Tuning an antibody against a DUF551 protein

The target is a DUF551 domain-containing protein from Alphaproteobacteria, and the sequence used here may be just one domain of it. Its binding site spans strands and loops, mixing hydrophobic side chains with charged and polar ones.

Target sequence: MWQRASTAPFDRDLELAVIDADGEHALVFPCRHILNGWMNAMTRERLDVQPTHWRPWDERHQPLG

Starting antibody Fv: VH: QVQLVQSGAEVKKPGSSVKVSCKASGYTFNLYIISWVRQAPGQGLEYLGYIIPLVSQANYNDKFKGRVTITADKSTSTAYMELSSLRSEDTAVYYCARNPMSGDSNGIDVWGQGTMVTVSS VL: DVVMTQSPLSLPVTLGQPASISCRSSQSLVDVYGNTYLYWFQQRPGQSPRRLIYKASTRSSGVPDRFSGSGSGTDFTLKISRVEAEDVGVYYCMQHLRSPATFGQGTKLEIK

The two are predicted to dock like this:
């Protein structure tokens, strides 16, 4: 289900995660792949995060914290 | 080791405000949400809201909207909860708690030690 | 808000006997991926809560295997196979599929 961040498309909303020794840390808002980084799709602000994985954002998925 | 260390107990008069701090250590602060929960003496747990430090975005329980402000300082790995217009029914222990941002992960997993806030004349 | 209803609210148990706590939600706690956002916490007298179970049935690290969670959808159960003196405290279920997170009323477990 999770795919490596290097394969992330630019044309859709994404769920992004950092998967590390402490676990899976997925962001709880839709994101976009942009040139040289990632963006919060709702606010259009650049994210200071280095995701390791992505999957498609499903609008029915409402991770509220 | 993951720790959340809260500021000390406070005694307040009705109508004033209180600001409780929550210093996080032992993990990557930006990758987690900080939630705030309170517990009145002898009562159950009540959720106040949360902050996503990565984007400085807070979400509040509507019951407290307008009186509660939740913030975070990424440079000090510290979250804050401020409750204004205090009433005697706001007397409670206030907890901060960490939860992962992912729905596939753990929900609240670590709690602070709690901060007693007493509101009395 | 999602209403979480626990029963019983008071649970006196003989040492070494099993205990069972029910939690019901007013809405399904399952997301589109099949994850269940139901959590159990234990609060010992004078302490902060600690997480026992997450995702309805997954035991947290360091929690004895005598604790187990089960259920799906809207009906959930926490079981203690053999109650020990250290299990005294209040147990809460919580959901956070929908904001705000909401807790059950708590179940006070006592040794009789």
């Amino acid at each position: 289900m999770w795919q490596r961040a290097s394969t992330a498309p630019f044309d859709r909303d994404l769920e992004l995660a950092v998967i590390d020794a402490d676990g899976e840390h997925a962001l709880v808002f839709p994101c976009r792949h942009i040139l040289n980084g990632w963006m919060n799709a709702m606010t259009r602000e650049r994210l200071d995060v280095q995701p390791t994985h992505w999957r498609p954002w499903d609008e029915r998925h409402q991770p509220l914290g | 080791q993951v720790q959340l260390v809260q500021s000390g107990a406070e005694v307040k008069k009705p109508g004033s405000s209180v600001k409780v701090s929550c210093k996080a250590s032992g993990y990557t602060f930006n990758l987690y949400i900080i939630s705030w929960v309170r517990q009145a003496p002898g009562q159950g747990l009540e959720y106040l809201g949360y902050i996503i430090p990565l984007v400085s975005q807070a979400n509040y329980n509507d019951k407290f909207k307008g009186r509660v402000t939740i913030t975070a300082d990424k440079s000090t790995s510290t979250a804050y909860m401020e409750l204004s217009s205090l009433r005697s029914e706001d007397t409670a222990v206030y907890y901060c708690a960490r939860n992962p941002m992912s729905g596939d992960s753990n929900g609240i997993d670590v709690w602070g030690q709690g901060t007693m806030v007493t509101v009395s004349s | 808000d999602v209403v979480m209803t626990q029963s019983p609210l008071s649970l006196p148990v003989t040492l070494g006997q099993p205990a069972s706590i029910s939690c019901r939600s007013s809405q399904s706690l399952v997301d589109v991926y099949g994850n269940t956002y139901l959590y159990w916490f234990q609060q010992r007298p004078g302490q902060s809560p600690r997480r026992l179970i997450y995702k309805a049935s997954t035991r947290s690290s360091g929690v004895p295997d005598r604790f187990s969670g089960s259920g799906s959808g809207t009906d959930f159960t926490l079981k203690i196979s053999r109650v020990e003196a250290e299990d005294v405290g209040v147990y809460y279920c919580m959901q956070h599929l929908r904001s705000p997170a909401t807790f059950g009323q708590g179940t006070k477990l006592e040794i009789k």

All structures here are predicted, and every change in binding is computed from them rather than measured. Antibody residues carry VH or VL and are numbered sequentially along each chain; residues without that prefix are the target's. Each mutant adds one substitution to the working design, the best version so far, and is compared with it.

Would the VH Pro100Arg mutant bind more weakly or more strongly? More strongly, the prediction says, so it becomes the working design. The proline in CDR-H3 has no steady target contact, while arginine hydrogen-bonds to the backbone of Asp22. A long hydrogen-bond donor probably reaches a partner that proline cannot.

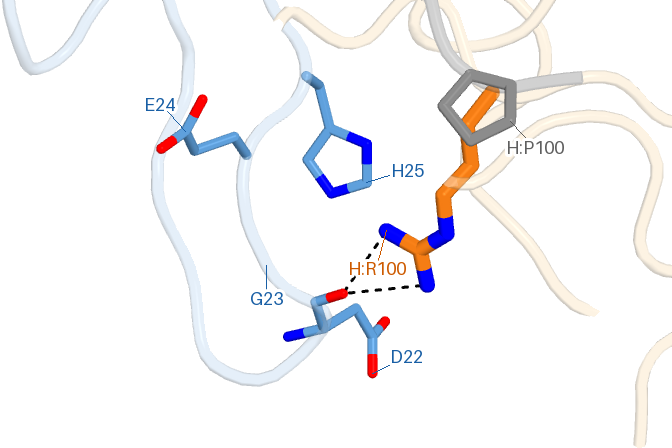
VH Pro100Arg near target Asp22 and Glu24, with the old side chain gray, the new one orange and target residues blue. The close-ups each come from a single predicted structure, whose polar contacts are dashed; the text goes by what most predictions agree on, which may be fewer bonds.

Is VL Tyr33Arg bad news for binding? No, predicted binding rises sharply, and the substitution stays. In CDR-L1, tyrosine rests against the target's Met1, Arg55 and His61. Arginine still packs against His61, adds a hydrogen bond to it and forms a salt bridge with Glu15. These gains apparently outweigh the nearby positive charge of Arg55 and the loss of the contacts that VL Asp31 and VL Tyr37 make with His61.

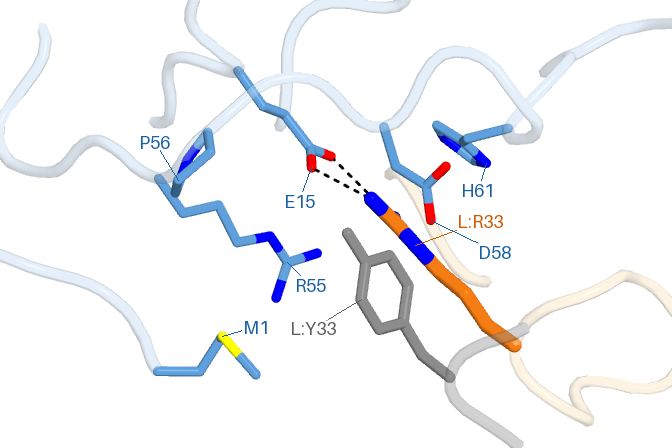
VL Tyr33Arg with target Met1, Glu15, Arg55 and His61.

True or false: VH Ser102Arg changes binding very little? False; modelled binding deteriorates badly. This CDR-H3 serine only grazes Glu24, Ala26 and Val28, and arginine merely adds a glancing touch on His25. The contacts do not explain the drop, though extra bulk and charge without a partner may be costly.

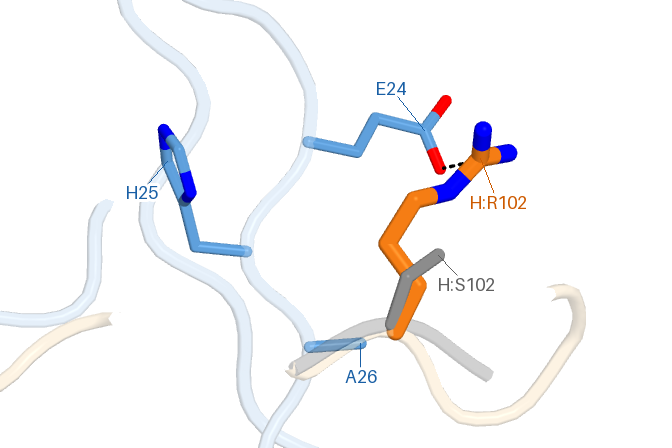
VH Ser102Arg beside target Glu24, His25 and Ala26.

Does the VH Tyr32Arg mutant hold the target as well as the working design? No, it is predicted to hold on far less well. Both residues pack against His25 from CDR-H1, and arginine adds a hydrogen bond to it. VH Ile33 and VH Ser102 gain packing, but VH Met101 loses its backbone hydrogen bond with Ala26. The missing aromatic ring may matter, as may that lost bond.

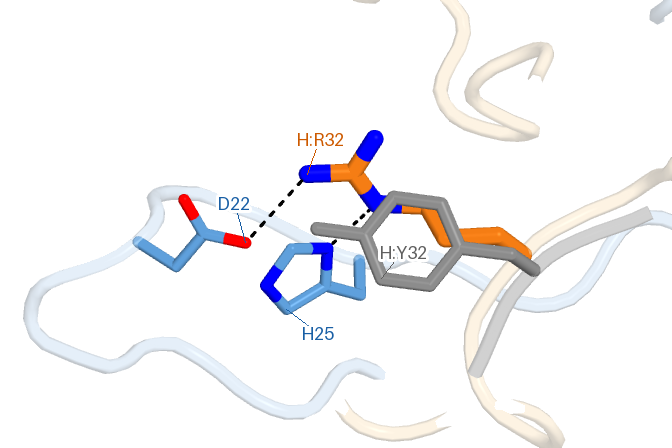
VH Tyr32Arg with target Asp22 and His25.

If we make VH Met101Leu, do we lose affinity? Yes, computed affinity falls steeply. Methionine in CDR-H3 lies against both Leu27 and Val28. Leucine keeps Val28 and the backbone bond to Ala26 but lets go of Leu27, suggesting that this hydrophobic patch needs methionine's longer, more flexible chain.

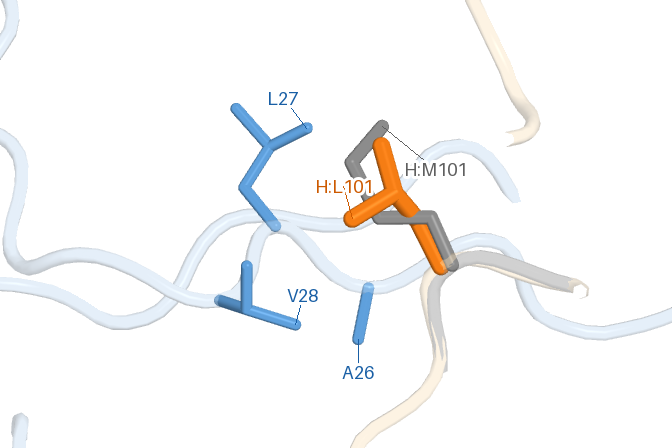
VH Met101Leu against target Ala26, Leu27 and Val28.

Would VH Tyr32Leu weaken binding or strengthen it? Weaken it greatly, by prediction. Leucine packs against His25 as tyrosine does, VH Ile33 picks up Leu64, and VH Arg98 and VH Arg100 gain salt bridges with Asp22. Those contacts cannot account for the loss. With both replacements faring poorly, a reasonable inference is that His25 prefers an aromatic neighbour.

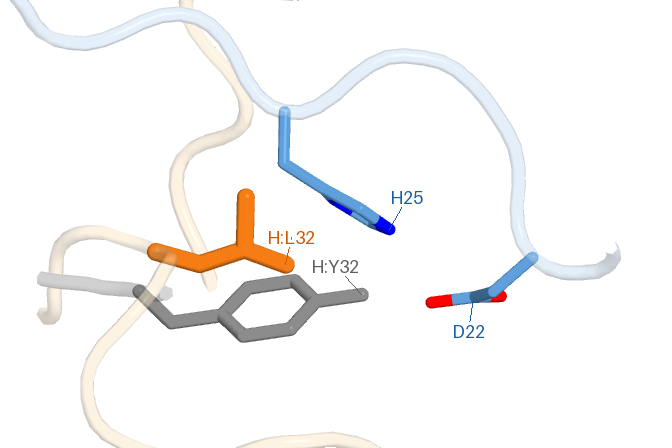
VH Tyr32Leu near target Asp22 and His25.

Does VH Val55Leu spell trouble? Yes, modelled binding suffers heavily. Valine and leucine both meet Phe29 from CDR-H2, and VH Ile33 gains packing against Leu64. No lost contact explains the result, but the larger side chain may fit less comfortably against the ring.

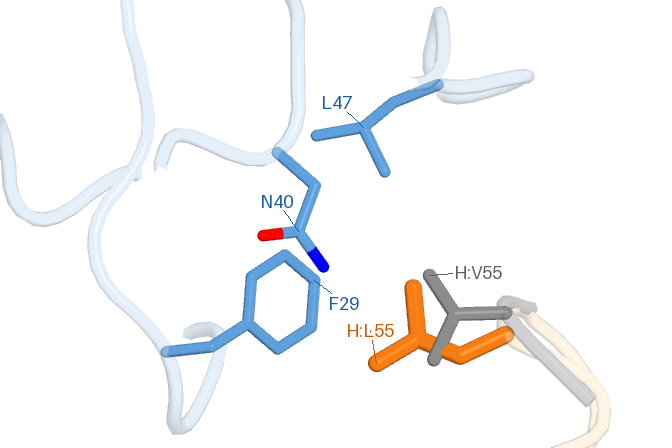
VH Val55Leu with target Phe29, Asn40 and Leu47.

True or false: VH Tyr50Asn makes little difference? False; predicted binding is much weaker. This CDR-H2 tyrosine packs against Leu64, while asparagine only brushes Leu64 and Gly65. VH Asn59 gains contact with Gly65, but VL Leu97 and VL Ser99 lose their hydrogen bonds to the target's backbone there. The broad ring probably holds this end of the target where VL can grip it.

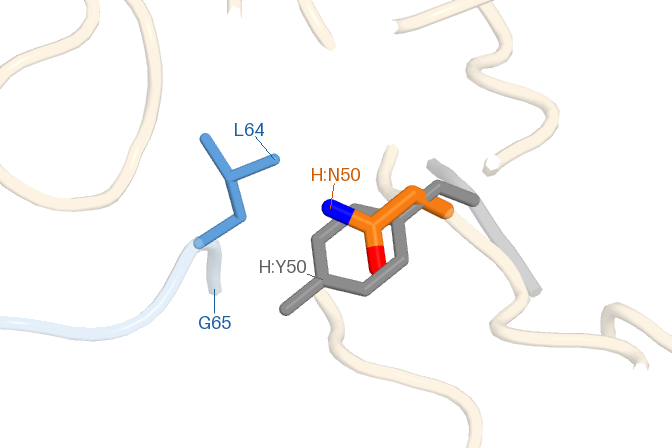
VH Tyr50Asn beside target Leu64 and Gly65.

Does the antibody hold on just as well with VH Leu31Ser? No, its expected grip is far weaker. Leucine in CDR-H1 sits against Val18 and His25, surfaces that a small polar serine would probably cover poorly. The mutant cannot be placed reliably on the target, so its contacts are unknown.

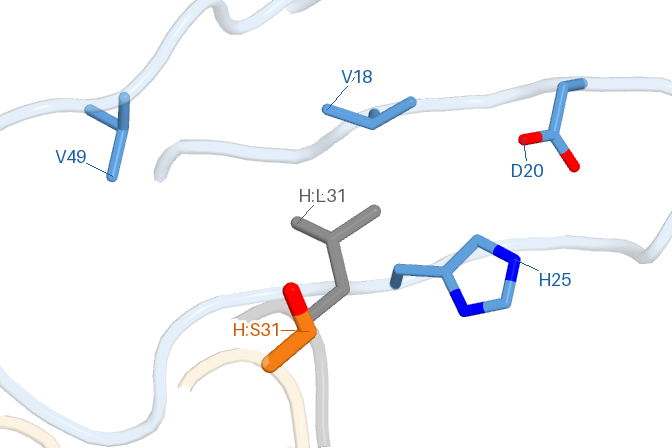
VH Leu31Ser with target Val18 and His25.

Do we give up affinity with VH Gly103Ser? No, we gain predicted affinity, and serine joins the working design. Glycine in CDR-H3 only skims Glu15, Ala26 and His61. Serine hydrogen-bonds to Glu24 through both its backbone and its side chain, so a small hydroxyl group seems well matched to this acidic residue.

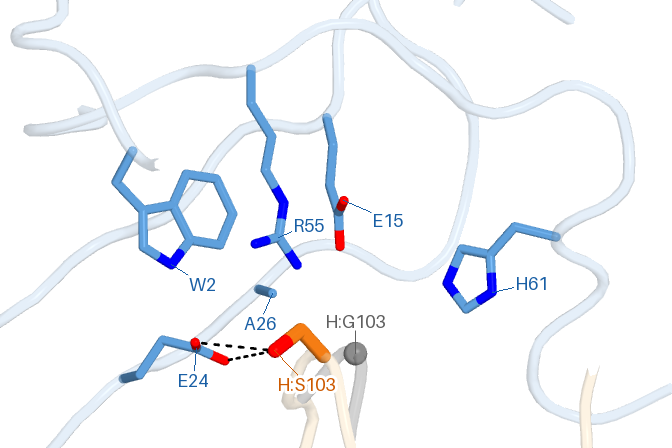
VH Gly103Ser among target Glu15, Glu24, Ala26 and His61.

Would the VH Val55Tyr mutant bind more loosely or more tightly? Much more loosely, as computed. Tyrosine contacts Phe29 just as valine does, leaving no obvious cause. Together with the leucine result, this suggests that the position suits a compact side chain.

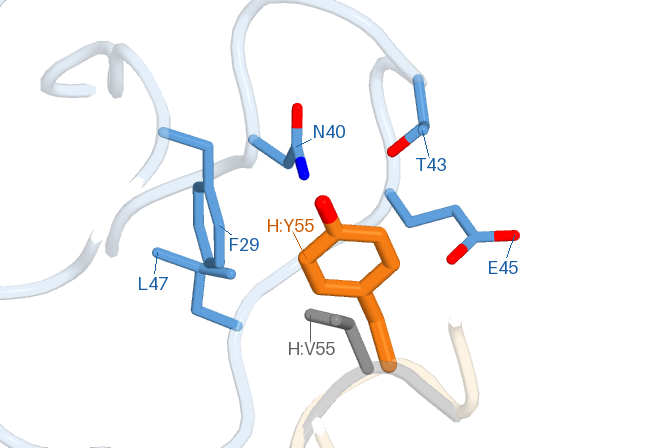
VH Val55Tyr near target Phe29, Asn40 and Leu47.

Is VH Ser103Arg bad for binding? Yes, predicted binding suffers. Arginine trades the Glu24 hydrogen bonds for a salt bridge with Glu15, hydrogen bonds with Asp58 and His61, and packing against Val28, Trp57, His61 and Pro63. VH Asp104 also pairs with Arg55, and VL Asp31 regains His61. All this apparently fails to repay the loss of Glu24 and the cost of settling a long side chain.

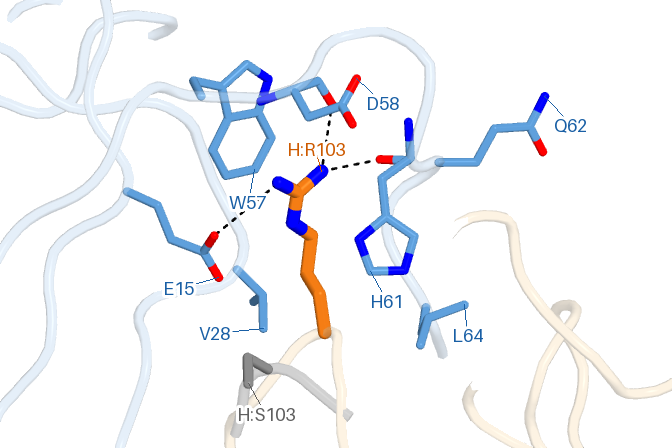
VH Ser103Arg with target Glu15, Val28, Trp57, Asp58 and His61.

True or false: VH Ile33Met leaves binding much as it is? True, according to the prediction, and the working design keeps isoleucine. That CDR-H1 residue makes only faint contact with Val28 and Leu64. Methionine packs properly against Leu64, but may add little because other antibody residues already engage it.

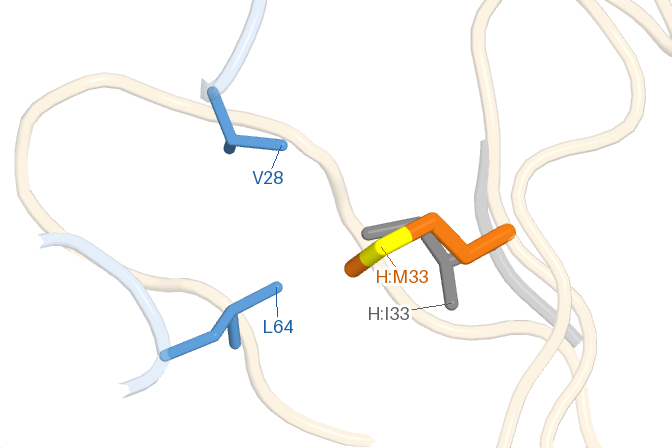
VH Ile33Met beside target Val28 and Leu64.

Does the VH Asn30Gly mutant still hold the target as well? Yes, about as well in the model, though it is not carried forward. Asparagine in CDR-H1 scarcely reaches Asp48 and glycine has no consistent contact, so there is probably little to lose.

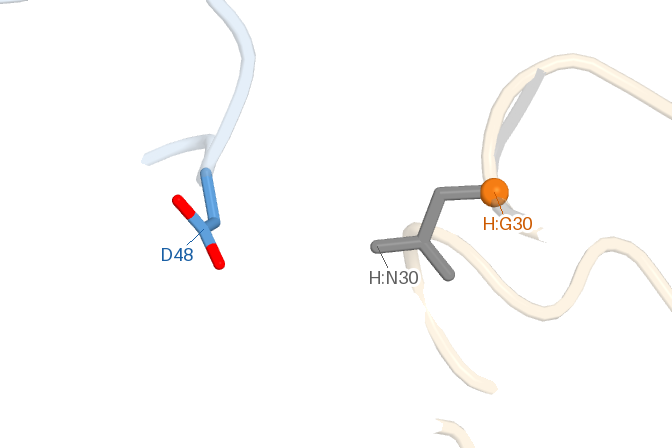
VH Asn30Gly near target Asp48.

If we make VH Leu54Ser, does affinity drop? Yes, predicted affinity falls a long way. Leucine in CDR-H2 nestles against Leu27 and Val49, and the serine mutant yields no trustworthy arrangement of the complex. Lost hydrophobic packing is a plausible cause, though there are no reliable new contacts to check.

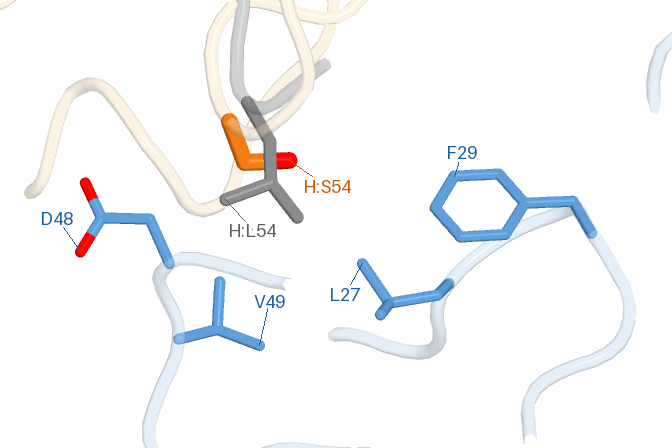
VH Leu54Ser with target Leu27, Phe29 and Val49.

Would VH Ser103Asn make binding weaker or stronger? Weaker, the model expects. Asparagine hydrogen-bonds to Glu15 and the backbone of Leu27, and packs against Glu15, Val28 and His61. Serine's bonds to Glu24 disappear, as does the salt bridge from VL Arg33 to Glu15. Like arginine here, asparagine abandons Glu24, and it may also compete with VL for Glu15.

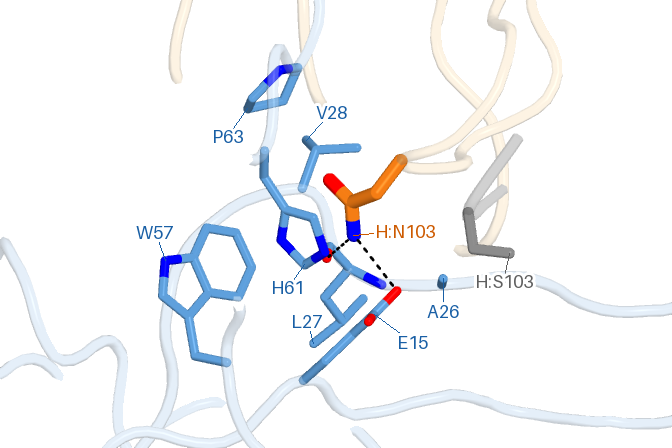
VH Ser103Asn among target Glu15, Leu27, Val28 and His61.

The best design overall combines VH Pro100Arg, VL Tyr33Arg and VH Gly103Ser. It is predicted to bind far better than the start, and its interface is modelled with confidence.

Final sequence: VH: QVQLVQSGAEVKKPGSSVKVSCKASGYTFNLYIISWVRQAPGQGLEYLGYIIPLVSQANYNDKFKGRVTITADKSTSTAYMELSSLRSEDTAVYYCARNRMSSDSNGIDVWGQGTMVTVSS VL: DVVMTQSPLSLPVTLGQPASISCRSSQSLVDVRGNTYLYWFQQRPGQSPRRLIYKASTRSSGVPDRFSGSGSGTDFTLKISRVEAEDVGVYYCMQHLRSPATFGQGTKLEIK

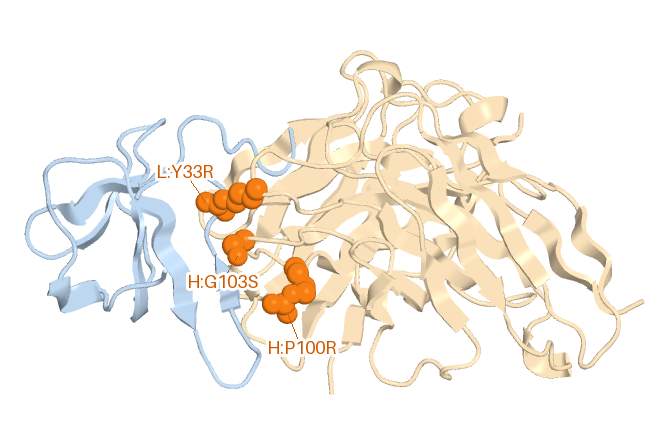
The whole final complex, with the target pale blue, the antibody pale orange and the side chains that differ from the start as orange spheres.

So what does this target want from a binder? The predictions favor a closely fitted hydrophobic core. That means VH Leu31 against Val18 and His25, aromatic VH Tyr32 against His25, VH Leu54 against Leu27 and Val49, compact VH Val55 against Phe29, and flexible VH Met101 across Leu27 and Val28. At the end of the target chain, they favor the ring of VH Tyr50 on Leu64, supported by hydrogen bonds from VL Leu97 and VL Ser99.

Around that core, they favor polar side chains with definite partners. VL Arg33 pairs with Glu15 and His61, small VH Ser103 bonds to Glu24, and VH Arg100 reaches the target's backbone, at Glu24 in the final design. VH positions 30 and 33 each tolerate the one substitution tried.

The same predictions argue against swapping the contacting leucines for serine, removing the rings at VH 32 or VH 50, shortening VH Met101, enlarging VH Val55 or VH Ser103, and putting arginine at VH 102. Extra contacts alone do not ensure better predicted binding, especially when they replace a side chain that already fits.